# Minibinder against a Streptomyces cold shock domain-containing protein

The target is a cold shock domain-containing protein from Streptomyces, possibly one domain of a longer protein.

Target sequence: MVSGRVVRFDGARGYGFIAPEHGGEDVFLHVNDMLIPESYVHTGTAVEFEIEDGDRGLKASSVRLAEGPDGKPLTPPRPLSASASGAADDDTLCDVLSSAEYTRDVTDVLLESAPSLTGAQILQIRRGLLQFAKNHGWTEG

Starting binder, the first template: SPPRFRFKLPRDVRVADVAGVDVTADYVDRNGRPRTIRFSGRRRLRRNARGRLVYDAAADMSYRALRDLWYAYDDARPPRFTIRVRYKRR

Computed backbone of the complex, before any changes:
Amino acid sequence: MVSGRVVRFDGARGYGFIAPEHGGEDVFLHVNDMLIPESYVHTGTAVEFEIEDGDRGLKASSVRLAEGPDGKPLTPPRPLSASASGAADDDTLCDVLSSAEYTRDVTDVLLESAPSLTGAQILQIRRGLLQFAKNHGWTEG
Amino acid sequence: SPPRFRFKLPRDVRVADVAGVDVTADYVDRNGRPRTIRFSGRRRLRRNARGRLVYDAAADMSYRALRDLWYAYDDARPPRFTIRVRYKRR
Repeated sequence: MVSGRVVRFDGARGYGFIAPEHGGEDVFLHVNDMLIPESYVHTGTAVEFEIEDGDRGLKASSVRLAEGPDGKPLTPPRPLSASASGAADDDTLCDVLSSAEYTRDVTDVLLESAPSLTGAQILQIRRGLLQFAKNHGWTEG
Repeated sequence: SPPRFRFKLPRDVRVADVAGVDVTADYVDRNGRPRTIRFSGRRRLRRNARGRLVYDAAADMSYRALRDLWYAYDDARPPRFTIRVRYKRR
């Protein structure tokens, strides 16, 4: 259990950083690791969290509002301004894969999701999915 | 808000021809020291609304790199990026 304050947070990107109370480097925070709605989180929010060691470095987990002795939040929840959450970026991106990459990734998904499929069934399914993806412009090559 | 760390590739590049994208970010840290971050990726090539290939680099960055580059932007000292596209052999 570590206490700290949020020093950066961008709801549109879904991540930010927490300055731990004890000092040290700021700790990465992702919305998927929060036990509270992201609208409660902004610069200055007092939080409690656990630190996990991940493949990209240390990150916060089980993030919640820090509470005082009476069980009430030390930082009252206050919604982030709507203009700051996700609205300003008009640059829309779509994933694009080569046909070989798509075929490889779909095969992996089928093997993980439905290990009882035969090889013949996998080949048949991925052929149809590749054509579907080509029709939508998701693959090139 | 921090930048999205998205880098446009040259026009008319086919996704099947790309072996990878190398990124170098030069910036000045909080102590005034010059720093360089280097990373490479192939995943998350995307197209924008104008049909341009874009490398969405944030997923390939360490949390420390994300933090340091965000803080550099906040200090009005945006990093300088150098991008190199590696192509597959025929």

Every structure and binding outcome on this page is computed, not measured, and would need experiments to confirm it.

## Step 1: P2S + R42E + R67P

This triple mutation is predicted to bind far more weakly than the template, which stays in place. In the template, P2 sits in a binder loop against target D10 and R13, and its backbone hydrogen-bonds to R13. R42, also in a loop, forms a salt bridge with target E101. R67, on helix 1, rests on target F17 and pairs with target E25. The variant has no reliable predicted placement, so its new contacts can't be read. R42E sets an acid opposite an acid and R67P puts a helix-breaking residue in a helix; either could plausibly do harm, and the step doesn't separate them from P2S.

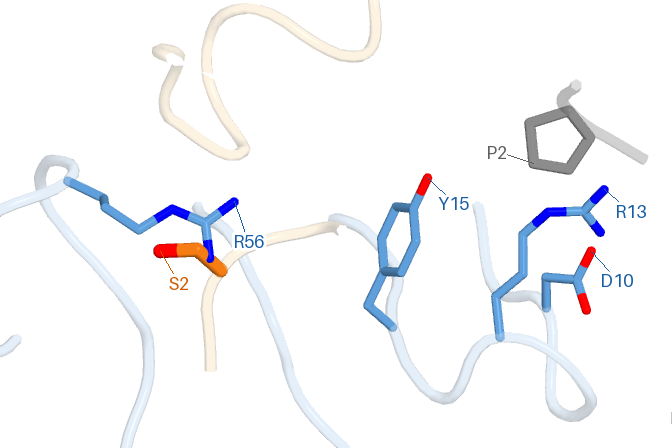
P2S, with the old side chain in gray, the new one orange and target residues D10, R13, Y15 and R56 in blue; the variant is laid onto the earlier design's pose. Throughout, dashed lines are the polar contacts of just the one model drawn; the discussion ignores those that don't recur across predictions.

## Step 2: M61F + S62E + Y71F

The three mutations together are predicted to bind about as well as the template, which is kept. The loop residue at 61 holds target R56 through its backbone, and F61 still does. Position 62 makes only slight contact with R56 before and after. On helix 1, Y71 lies against target R8 and hydrogen-bonds to target D26; F71 keeps the first contact and loses the second. Elsewhere, R67 drops its salt bridge with E25, while the backbones of P3 and A59 gain hydrogen bonds to R13 and R56. The Y71 hydroxyl is probably not essential, though gains elsewhere could be masking a small cost.

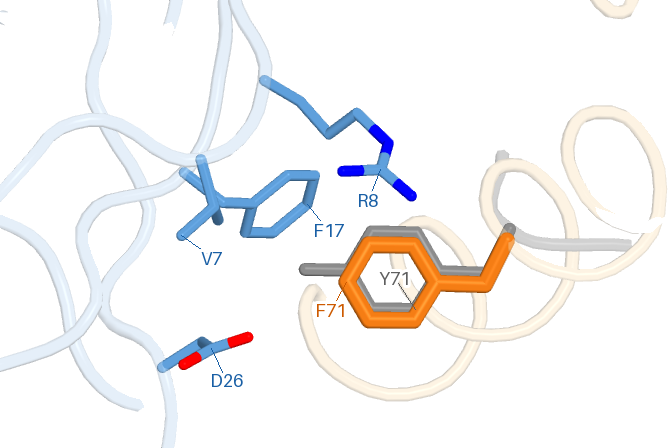
Y71F, drawn with target residues V7, R8, F17 and D26.

## Step 3: F5I + Y63D + Y71H

This combination is predicted to weaken binding severely, so the template doesn't change. F5, in a loop, only grazes target Y15. Y63, at the start of helix 1, does much more: it covers target F28, R56, G57, L58 and K59, and its backbone hydrogen-bonds to R56. Y71 has the R8 and D26 contacts described above. No dependable pose is predicted for the variant. A likely contributor is Y63D, which swaps a broad aromatic ring for a small charged group beside F28 and L58, but the other two mutations can't be cleared.

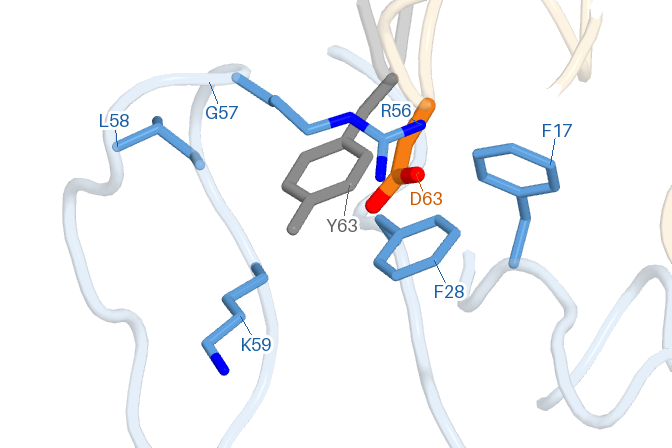
Y63D, with the variant laid onto the earlier design's pose and target residues F17, F28, R56, G57, L58 and K59.

## Step 4: R42H + D74L

The pair is predicted to bind more weakly than the template, by a plain margin but without collapse, and it is not carried forward. H42 still reaches target E101, now through a hydrogen bond instead of R42's salt bridge. On helix 1, D74 forms a salt bridge with target R8, whereas L74 can only lie against it. P2 also loses its contacts with D10 and R13. Both mutations give up a charge pair, which probably accounts for part of the loss; how much belongs to each is unknown.

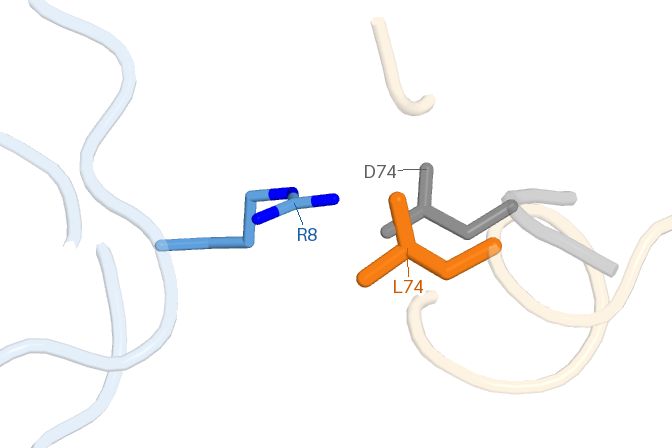
D74L, drawn with target residue R8.

## Step 5: A58Y + Y63W

This pair is predicted to bind far more weakly, and the template holds. A58 is a small loop residue whose backbone hydrogen-bonds to target R56. Y63 is the aromatic residue lying over F28 and the R56–K59 stretch of the target. The variant yields no trustworthy arrangement at the interface. Both new side chains are larger than the old ones, so crowding near R56 is a reasonable guess. Tryptophan is aromatic too, which suggests that an aromatic ring alone may not be enough at 63, although A58Y clouds that reading.

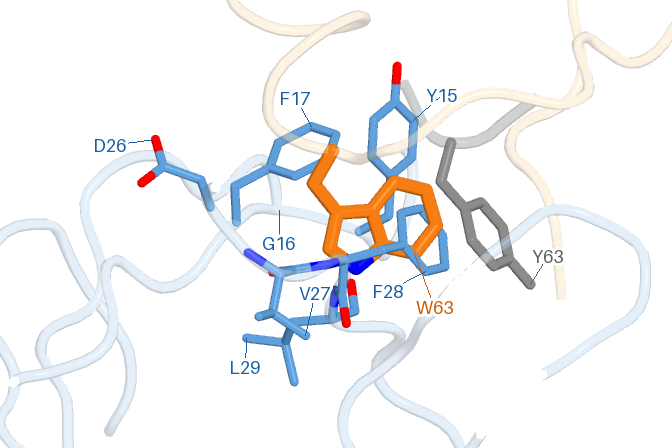
Y63W, with the variant laid onto the earlier design's pose and target residues Y15, G16, F17, D26, V27, F28 and L29.

## Step 6: R4M + R46H

Predicted binding is essentially unchanged, and the template remains the reference. R4, in a loop, lies against target R13 despite their matching positive charges; M4 keeps the contact without the repulsion. R46, on strand 4, touches target L93 and C94 and forms a salt bridge with target D95. H46 loses that bridge and only brushes D90 and C94. One possible reading is that relief at position 4 offsets the loss at 46, but the two were not tried apart.

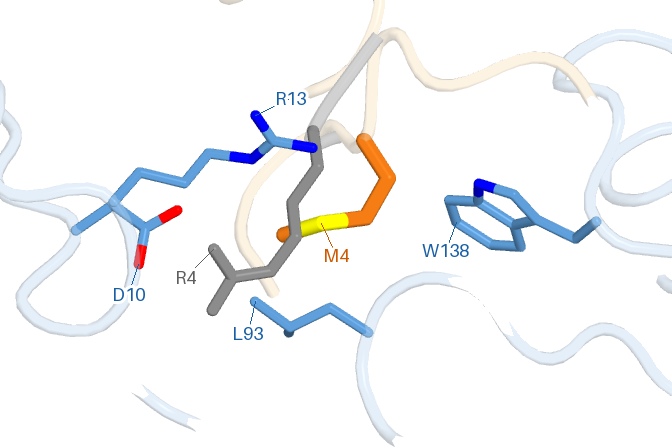
R4M, with the old binder laid onto the new pose and target residues D10, R13, L93 and W138.

## Step 7: R46Y + Y63K + Y71D

The triple mutation is predicted to bind far more weakly than the template, which is retained. It removes R46's positive charge near D95, Y63's ring over F28 and L58, and Y71's contacts with R8 and D26. The predicted complex is too uncertain to show what replaces them. Two of the changes look unfavorable on charge alone: K63 comes close to target R56 and K59, and D71 comes close to target D26. Any of the three could be responsible.

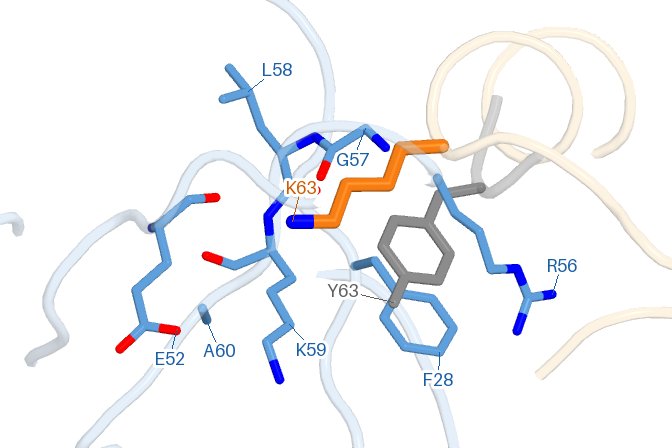
Y63K, with the variant laid onto the earlier design's pose and target residues F28, E52, R56, G57, L58, K59 and A60.

## Step 8: Y71I + D74E

This pair is predicted to bind more tightly, and it becomes the new template. I71 keeps the contact with target R8 but, like F71 before it, gives up the hydrogen bond to D26. E74 retains the salt bridge with R8 and also lies against it. Further away, R44 gains a salt bridge with D95 and the R46 side chain hydrogen-bonds to the backbone of L93, while R67 loses E25 and moves near the like-charged R8. The longer acid at 74 may help by adding contact while keeping its charge, but the gain belongs to the pair.

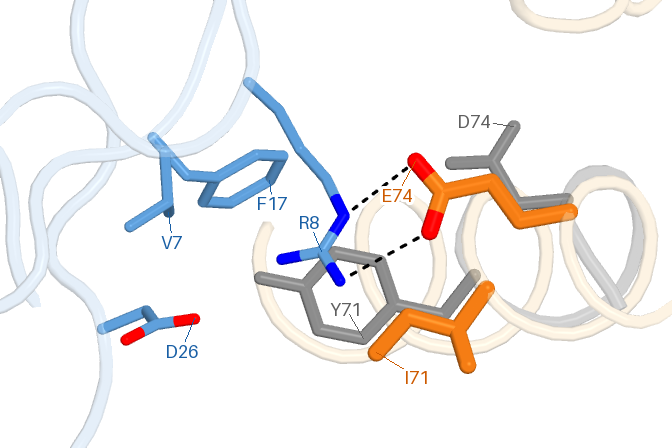
Y71I and D74E, drawn with target residues V7, R8, F17 and D26.

## Step 9: N48L + M61E

Measured against the new template, this pair is predicted to weaken binding greatly, and it is dropped. N48, on strand 4, has only slight contact with target T92 and L93. M61 holds R56 through its backbone, a bond that F61 preserved earlier. The variant has no clear predicted pose. Neither original side chain has a strong contact to lose, and an acid near R56 would not be expected to clash on charge, so the contacts leave this result unexplained.

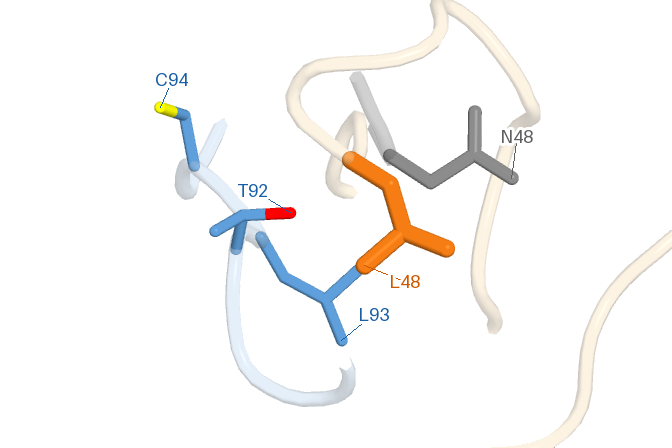
N48L, with the variant laid onto the earlier design's pose and target residues T92, L93 and C94.

## Step 10: L66I + Y73H

The two helix 1 mutations are predicted to strengthen binding, and together they form the next template. L66 only skims target Y15, F17, F28 and R56, whereas I66 settles firmly against Y15 and F17. Position 73 has no steady target contact with either residue. P2 also gains contact with Y15, while E74 keeps its salt bridge with R8 but loses its packing there. The better fit of isoleucine beside two aromatic residues is the likelier source of the gain, though an indirect effect of H73 can't be excluded.

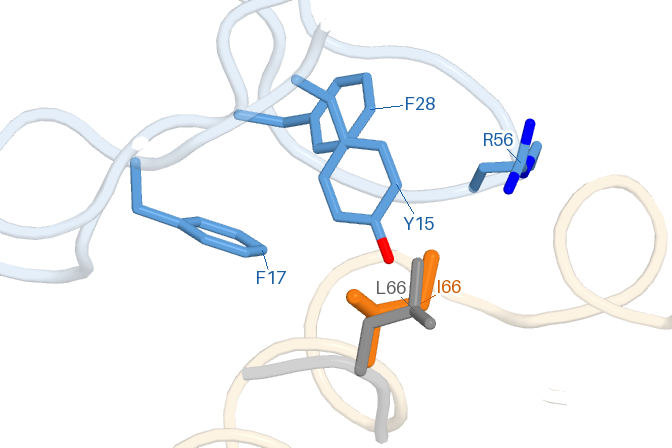
L66I, drawn with target residues Y15, F17, F28 and R56.

## Step 11: R35Q + A58V

This pair is predicted to bind far more weakly than the template, which stays. R35, on strand 3, has no steady contact with the target. A58 again contributes its backbone hydrogen bond to R56. With no dependable pose for the variant, the fate of that bond is unknown. Since R35 does not touch the target, the bulkier valine at 58 is the more likely problem, but R35Q could still disturb the binder itself.

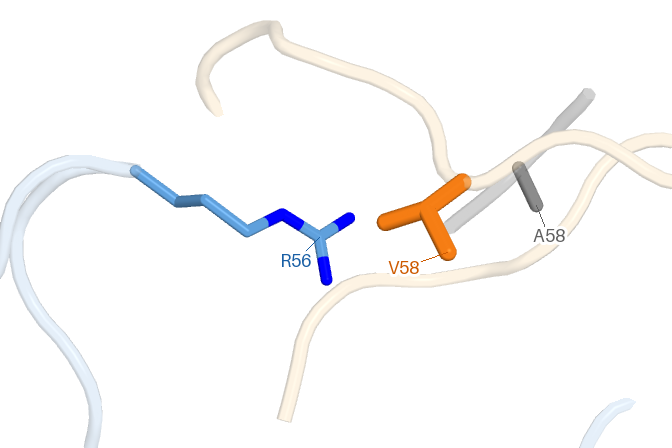
A58V, with the variant laid onto the earlier design's pose and target residue R56.

## Step 12: A59P + I71F

Here the prediction shows no real change in binding, and the template carries on. Position 59, in the loop before helix 1, touches R56 only lightly as either alanine or proline. F71 keeps I71's contact with R8 and adds V7. D75 gains a salt bridge with R8, while R46 loses its hydrogen bond to the L93 backbone. The added contacts don't translate into a predicted gain; position 71 seems to accept either hydrophobic side chain.

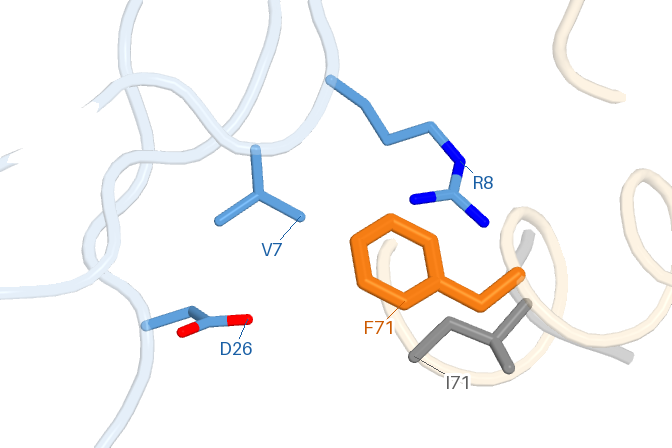
I71F, drawn with target residues V7, R8 and D26.

## Step 13: Y63F + I71L

This pair is predicted to bind more weakly than the template, so it goes no further. F63 keeps every listed contact of Y63: F28, R56, G57, L58, K59 and the backbone hydrogen bond to R56. L71 still lies against R8. The recorded loss is elsewhere, where R6 on strand 1 gives up a salt bridge with target D91. That lost charge pair may contribute, but the contacts don't show which mutation brings it about.

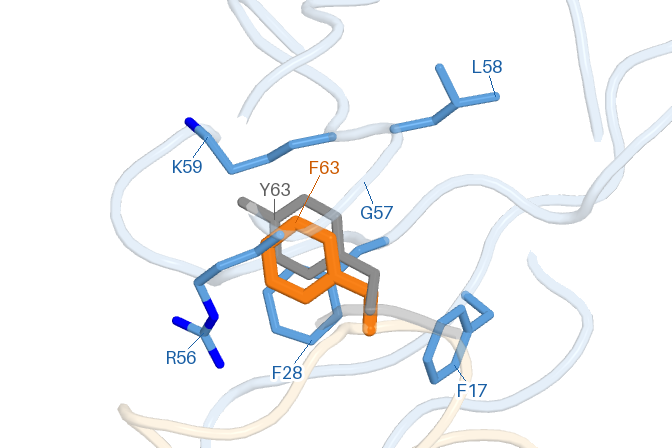
Y63F, drawn with target residues F17, F28, R56, G57, L58 and K59.

## Step 14: P2Q + I66W

The pair is predicted to bind far more weakly, leaving the template as it was. P2 now lies against D10, R13 and Y15, and I66 against Y15 and F17, so both mutations fall around the same target tyrosine. The variant's placement is too unsure to interpret. Tryptophan is much larger than isoleucine and may not fit the space at 66, but P2Q changes a contact residue as well, so the blame stays shared.

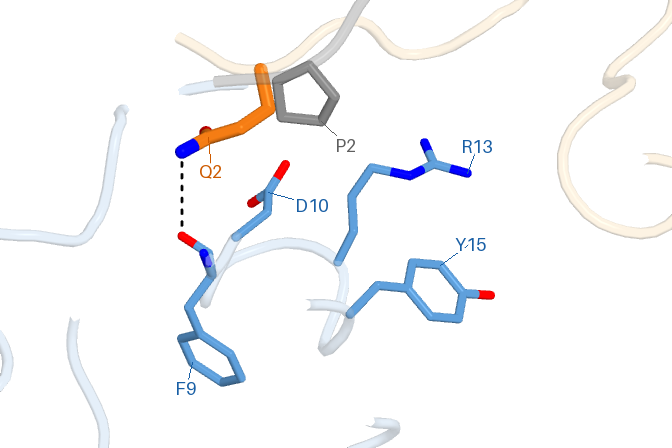
P2Q, drawn with target residues F9, D10, R13 and Y15.

## Step 15: P3M + A49R

This step is predicted to weaken binding severely, and the template is unchanged. Unlike the other severe losses so far, it comes with a readable pose. M3 makes fuller contact with target Y15 than P3 did, and R49 does the same with target T92. Against that, S1 loses a hydrogen bond to D10 and R46 loses one to the L93 backbone. These losses look too small to explain so large a drop, and the local contacts actually improve.

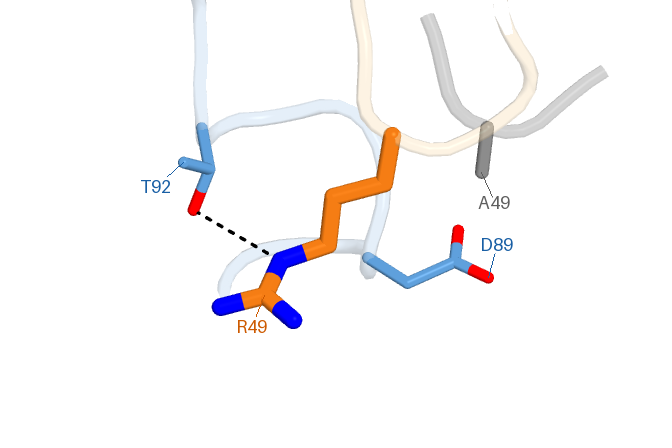
A49R, with the old binder laid onto the new pose and target residues D89 and T92.

## Step 16: R4D + Y55W + E74D

The triple mutation is predicted to bind more tightly than the template and replaces it. R4 has salt bridges with target D89 and D91 but sits near the like-charged R13. D4 gives up both bridges and forms one with R13 instead. W55, on strand 5, has no steady target contact, just like Y55. D74 restores the starting residue and keeps the salt bridge with R8. Turning a repulsion into an attraction at position 4 is a plausible source of the gain, though the step doesn't isolate it.

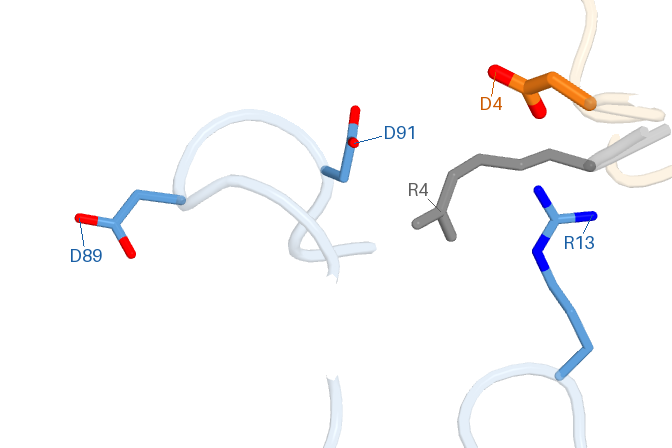
R4D, drawn with target residues R13, D89 and D91.

## Overall best

The step 16 design is the best of the run and is predicted to bind far more tightly than the starting binder. It differs from the start by R4D, Y55W, L66I, Y71I and Y73H.

Final sequence: SPPDFRFKLPRDVRVADVAGVDVTADYVDRNGRPRTIRFSGRRRLRRNARGRLVWDAAADMSYRAIRDLWIAHDDARPPRFTIRVRYKRR

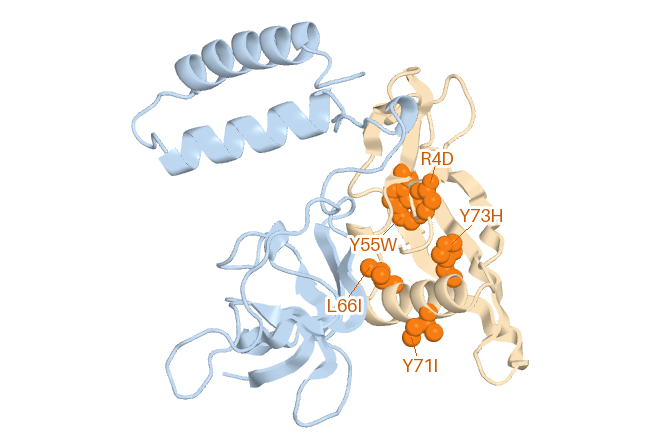
The whole final complex, with the target in pale blue, the binder in pale orange and the side chains that differ from the start as orange spheres.

## What this target wants from a binder

The predictions favor a helix that presents hydrophobic residues to the target's aromatic patch, with charged residues around it. W70 spans R8 to D10 and Y15 to F17 and was never varied. Y63 covers F28 and R56 to K59: every step that replaced it lost predicted binding, mildly with phenylalanine and severely with aspartate, lysine or tryptophan, always alongside other mutations. Tyrosine is the safe choice. Position 66 favors isoleucine over leucine, and tryptophan appears only in a failed pair. Position 71 accepts isoleucine or phenylalanine; histidine and aspartate appear only in severe losses.

Charges should answer the target's own. An acid at 74 suits R8, and either length works. Arginine at 42 suits E101, and both steps that replaced it lost predicted binding. Position 4 faces R13, where aspartate looks best and methionine is tolerated. R47 pairs with E140 and was never tested. R46 pairs with D95, yet one step without that bridge held level.

Near R56, keep A58 small, since both larger replacements came with severe losses. Proline at 2 and alanine at 49 also look worth keeping, though their replacements were never tested alone. The main things to avoid are bulk at 58 or 66, charge at 63, and side chains that repeat the charge of the target residue they face.